Designing a minibinder against a Streptomyces Hsp90 activator homologue

The target is an activator of Hsp90 ATPase homologue 1/2-like C-terminal domain-containing protein from Streptomyces: MTVTVDDRIEREVYVPAPIDRVWRVLTTPEHIRVWYAPGGCEIDPHPGGRLRFRWDEHGEFHGQVERAVPDTLFRFRLALEPDHAPSGPGEATLVEFALSPEGQGTRLRLAESGIRALAVPDDAKAKHAEYATLSWTSALEELAAIAAASHN

The starting binder has 63 residues: MTIKEELKELYEENPEAFPEVLREYLADDRYSPEEKREFKRYARYFLRPLGYLVMKRERERRR

The two are predicted to dock like this:
């Protein structure tokens, strides 16, 4: 029996809010603790910037920003395991949020890639893909709700 | 016992089953859309670390 593991997760959501509002919700720690990392975060949203995302019982997942183009693109590497800096692709995935105008709102696209390159067994890669898909789906729904609520 | 308490207990006792049980709650017509949104919001406390937790337990079993 062959286990097939997708390297990439893709999700998208329409947000009925201006693109600069969506960018702020995406990159502001106060909002991130609501839609993503409930234990809080540190974020420097500039190239090379440091990211830390906390889940209380599991510690701190480390990340580093690769690209940050306001209102357009936010790309960062995110550690698979908490509490240490990843040493390369085998210990981190690449996460990318892309924003584009759509009507009077924003189309927000999420991709996480590099799952096949993780230095873990294939069944662990498959489980990561499954669980991260659920996590991003829920996170994007909450992000959209936050952005839309303030716009009212 | 609340759904929140049930999901936490499931995560702690049998984390590999958590995604399927969550899907079952979300498919259950007894819950309103607003209640299902709260299930998803609460599940977020567990979903990102879940992959790590399962991998960690697998490594421990292999030792």

The site combines target helices carrying W35, K127, Y131 and E142, strands carrying W55, H58 and F61, and nearby loops. The binder meets it mainly through helix 3. All structures and verdicts on binding here are predicted, and none is measured. Each variant is compared with the baseline, the best design so far. Substitutions always refer to the binder, and the partners they contact belong to the target.

The first variant is R44L/G51W. R44 hydrogen bonds to the target's V34, W35 and S138 and forms a salt bridge with E142, while G51 only grazes Y131. The predicted effect is negative, and the binder cannot be placed reliably. Leucine cannot make arginine's side-chain bonds, and tryptophan may be too large for its space. Either could be responsible.

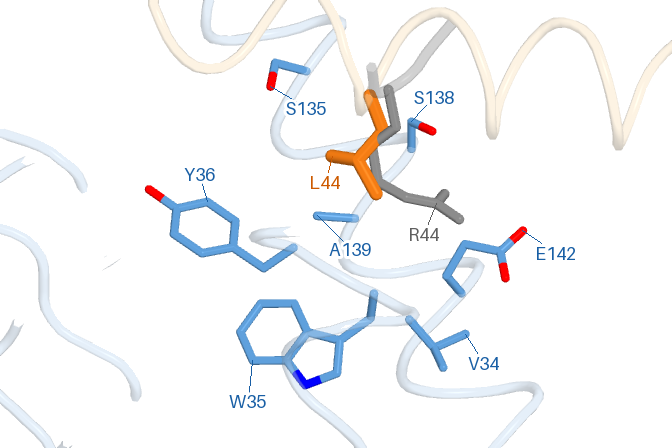
R44L beside target V34, W35, S138 and E142, with the old side chain gray, the new one orange and target residues blue. These views use one predicted model apiece and draw its polar contacts as dashes; the discussion ignores those that don't recur across predictions.

In P49G/E58N, the proline rests against target W55 and H58, and the glutamate sits near the like charge of D123. The variant scores below the baseline, with no dependable binding mode. Relieving repulsion ought to help, so glycine's flexibility and lack of a side chain are plausible causes.

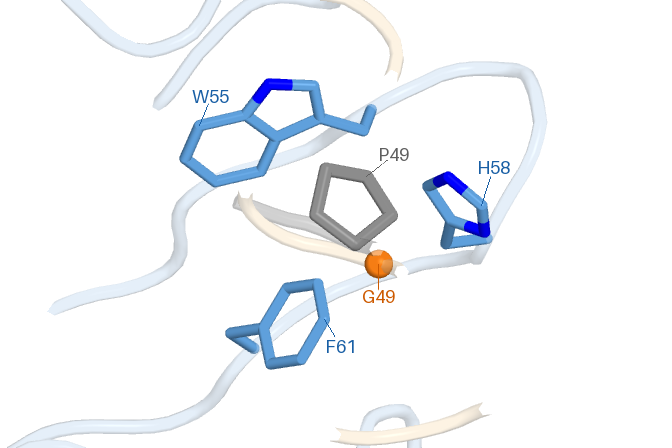
P49G with target W55, H58 and F61.

Next comes Y11D/R48F. Y11, in helix 1, hydrogen bonds to target H58. R48 lies against W55 and L78, bonds to the A79 backbone and pairs with E112. The predicted effect is negative, leaving the docking uncertain. Polar contacts at both positions are at stake, and their contributions cannot be separated.

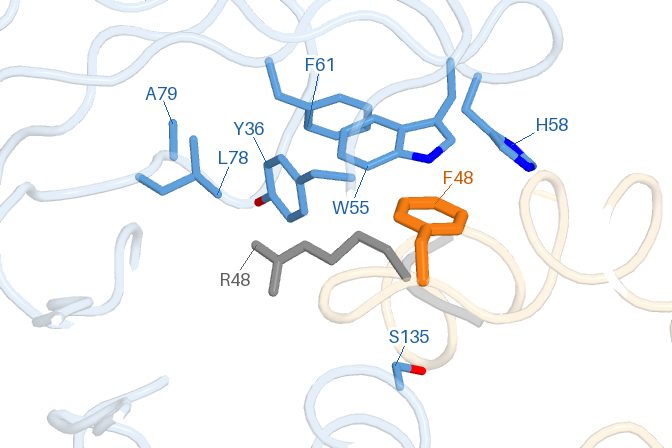
R48F with target W55, F61, L78 and A79.

L47F/E58L changes a leucine touching target L134 and S135, along with the glutamate near D123. It scores below the baseline and yields no trustworthy complex. Phenylalanine may crowd the target helix, although both variants that replace E58 have now done poorly.

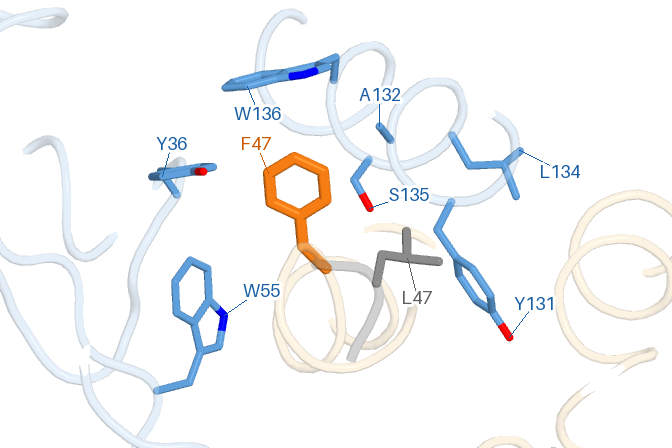
L47F with target Y131, L134 and S135.

R48Y/L50Y replaces the arginine reaching target W55 and E112 and a leucine resting on Y131. It scores level with the baseline, which stays. The binder shifts, bringing Y48 against target W55, H58 and F61 and letting Y50 hydrogen bond to L78 and T93. These gains may be offset by losses, including the salt bridge from binder E16 to target K127.

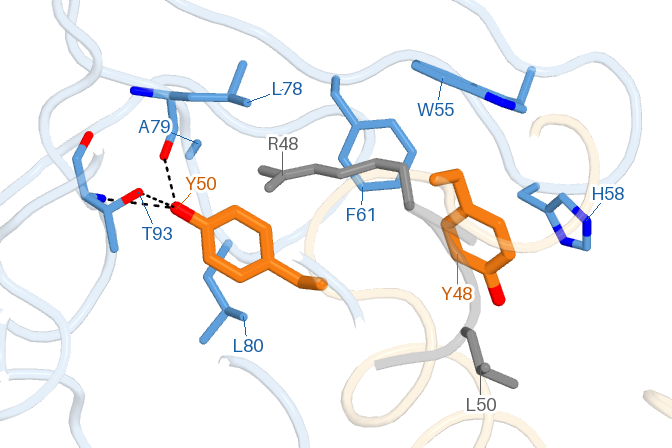
R48Y/L50Y with target W55, H58, F61, L78 and T93.

Y11W/R62T alters the tyrosine bonded to target H58 and an arginine that brushes P121. The predicted effect is neutral. W11 still touches H58 without the hydrogen bond, and T62 has no lasting partner, so neither original side chain appears essential.

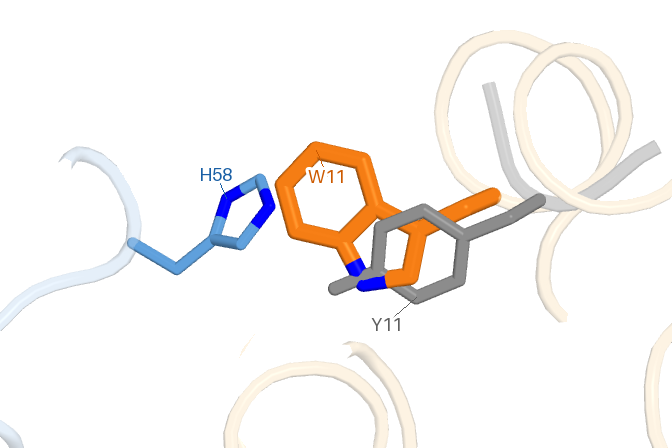
Y11W with target H58.

P19L/P49T replaces two prolines, one in helix 2 against target Y131 and L134, the other against W55 and H58. The result is about even with the baseline. L19 keeps the same partners, while T49 meets F61 in a shifted pose. Proline seems dispensable at both positions.

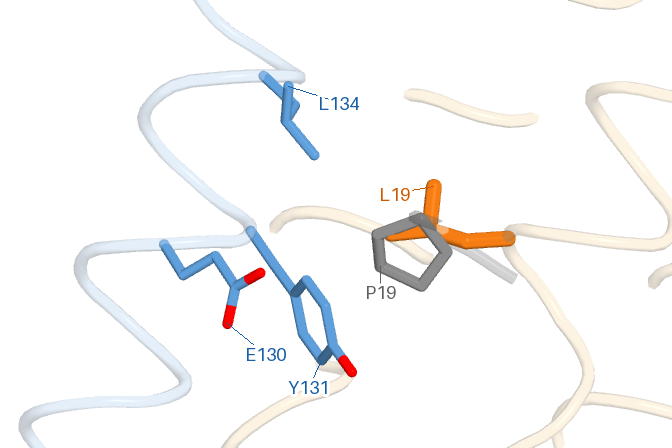
P19L with target E130, Y131 and L134.

In Y45F/P49S, the tyrosine starts against target P38 and the proline against W55 and H58. Again the prediction hardly moves. F45 contacts A37, W55 and F61, while S49 only skims F61 and P82. The ring may compensate for packing that serine gives up.

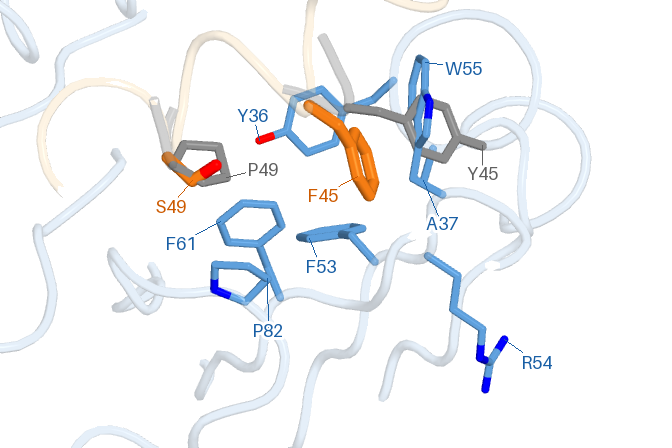
Y45F/P49S with target A37, W55, F61 and P82, the old binder overlaid on the new pose.

Y45E/R48Y changes the same tyrosine by target P38 and the arginine paired with E112. It scores alongside the baseline. The binder shifts, and Y48 settles among target Y36, W55, F61 and L78, while E45 retains P38 but approaches the like charge of D56. This patch evidently accepts an uncharged residue at 48.

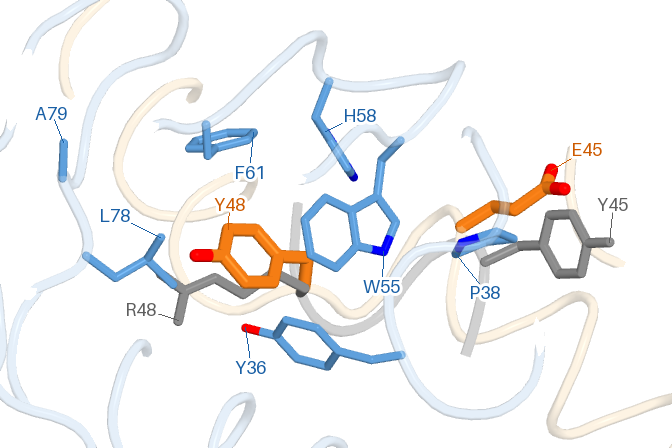
Y45E/R48Y with target Y36, P38, W55, F61 and L78.

R44K/L47A alters the arginine bridging target W35, S138 and E142 and the leucine against L134 and S135. The predicted effect is negligible. K44 keeps its bond to the V34 backbone and its contact with W35 but loses S138 and E142, and A47 touches W55. A positive hydrogen bond donor may be enough at 44, and a small side chain is tolerated at 47.

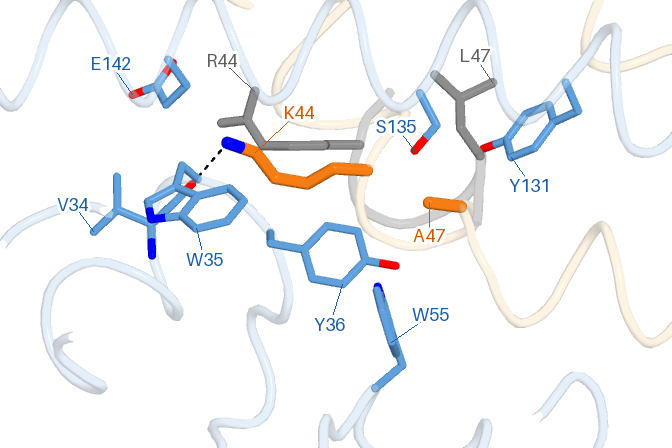
R44K/L47A with target V34, W35, W55, Y131 and E142.

P49I/G51S replaces the proline against target W55 and H58 and the glycine near Y131. It scores above the baseline and takes its place. I49 keeps both aromatic partners, and S51 lies against Y131 and gains a hydrogen bond to H128. Isoleucine offers a larger nonpolar surface, and serine is a polar group that needs little room. Either or both could explain the gain.

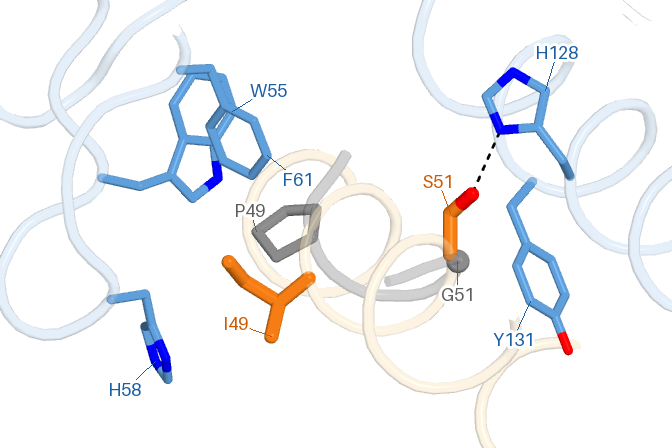
P49I/G51S with target W55, H58, H128 and Y131.

On this baseline, R41K/S51F changes an arginine paired with target E142 and the serine bonded to H128. The predicted effect is negative, and no convincing pose emerges. Phenylalanine cannot supply that hydrogen bond, and together with the earlier tryptophan it suggests that position 51 lacks room for a ring.

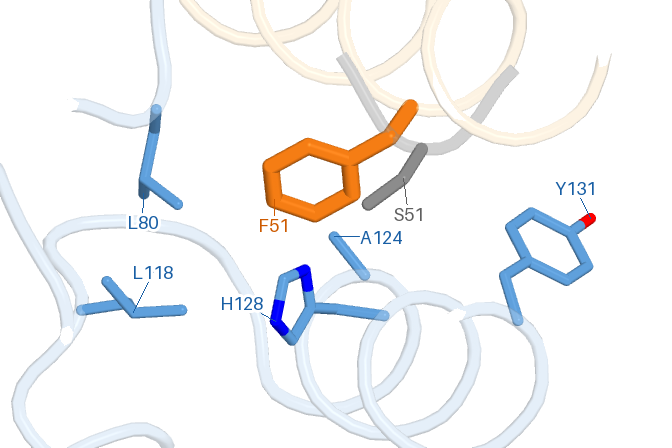
S51F with target L80, A124, H128 and Y131.

L47Q/R59E replaces the leucine now touching target Y131, L134 and S135 and an arginine paired with E81. This scores below the baseline, with the binder's placement unresolved. A polar amide in a largely nonpolar contact could be costly, as could an acid facing E81.

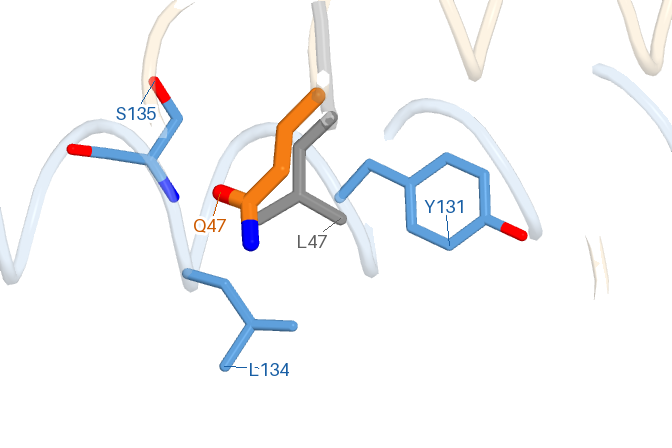
L47Q with target Y131, L134 and S135.

In P19A/R48P, the proline touches target Y131, and the arginine contacts W55, F61, L78 and the A79 backbone. The predicted effect is strongly positive, and this becomes the baseline. A19 keeps Y131, P48 lies against W55 and F61, and binder Y11 regains its bond to target H58. The contacts alone do not explain so large a gain. Proline may fit the aromatic patch compactly and stiffen the local backbone, but alanine could also contribute by favoring helix 2.

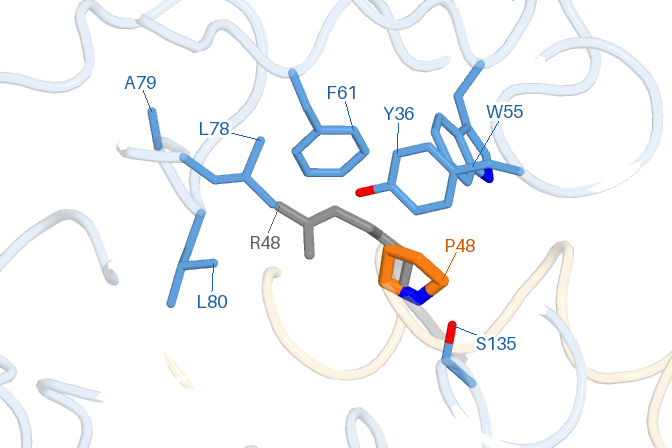
R48P with target W55, F61, L78 and A79.

R37L/L47P changes an arginine at the fringe of target E141 and the leucine against Y131, L134 and S135. It scores far below the baseline. L37 has no steady partner, and P47 moves to W55, H58 and F61 as the binder shifts. Consecutive prolines at 47 and 48 probably distort helix 3, pulling 47 away from the target helix.

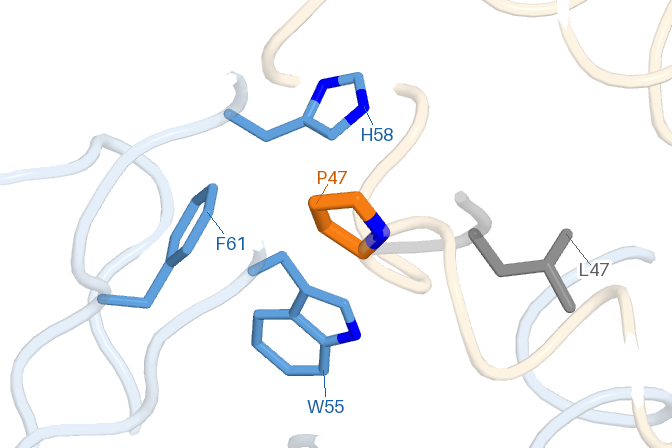
L47P with target W55, H58 and F61, the old binder overlaid on the new pose.

R23F/V54D replaces an arginine paired with target E130 and a valine against A124 and K127. The predicted effect is negative. F23 spreads over E130, Y131 and L134, and D54 forms a salt bridge with K127 but leaves A124. The new contacts apparently do not repay the loss of the original charge pair and nonpolar fit.

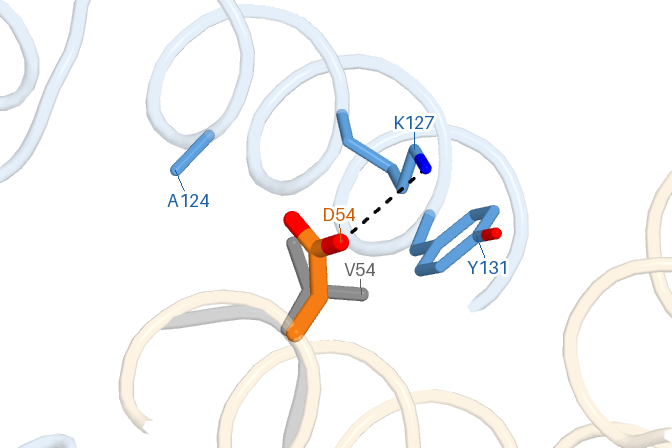
V54D with target A124, K127 and Y131.

R41K/L50V changes the arginine paired with target E142 and the leucine on Y131. It scores above the baseline and is kept. K41 makes only glancing contact with S138, V50 stays on Y131, and binder R44 takes up the salt bridge to E142. Removing a competing arginine may help R44, or valine may simply fit better. Since R41K is tolerated here, S51F is the likelier cause of that earlier setback.

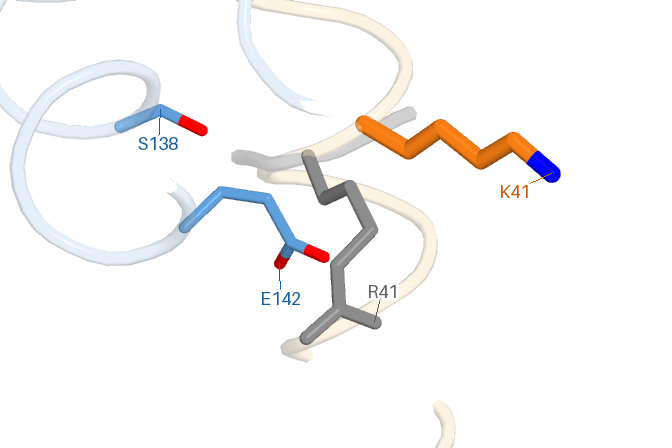
R41K with target S138 and E142.

The best design carries P19A/R41K/R48P/P49I/L50V/G51S and scores far above the start, with a confidently predicted interface: MTIKEELKELYEENPEAFAEVLREYLADDRYSPEEKREFKKYARYFLPIVSYLVMKRERERRR

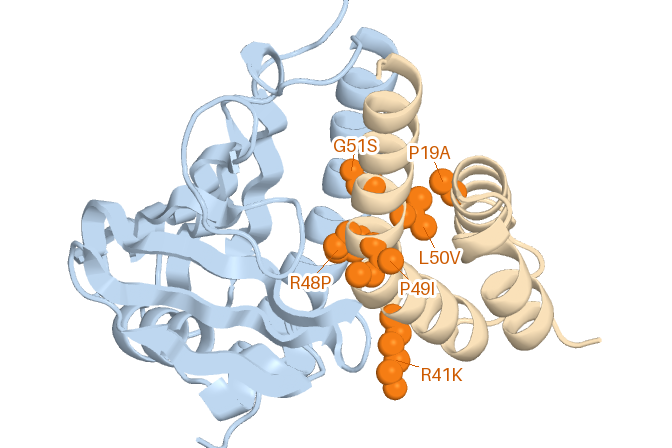
The final complex, with the target pale blue, the binder pale orange and the side chains that differ from the start as orange spheres.

The predictions favor a binder whose helix 3 presents nonpolar side chains to two target patches. Proline at 48 and isoleucine at 49 cover the aromatic surface around W55, H58 and F61. Leucine at 47 and valine at 50 meet the helix bearing Y131, joined by alanine at 19 from helix 2. Position 51 suits a small hydrogen bonding residue directed at target H128, and valine at 54 covers A124.

Around this core, the predictions favor complementary charges: binder R44 with target E142, K40 with E141, R23 with E130, R59 with E81, and E16 with K127. Because substitutions come in pairs, the cautions are inferences. They argue against rings at 51, glycine at 49, leucine at 44, an aromatic, amide or proline at 47, and acids at 54 or 59.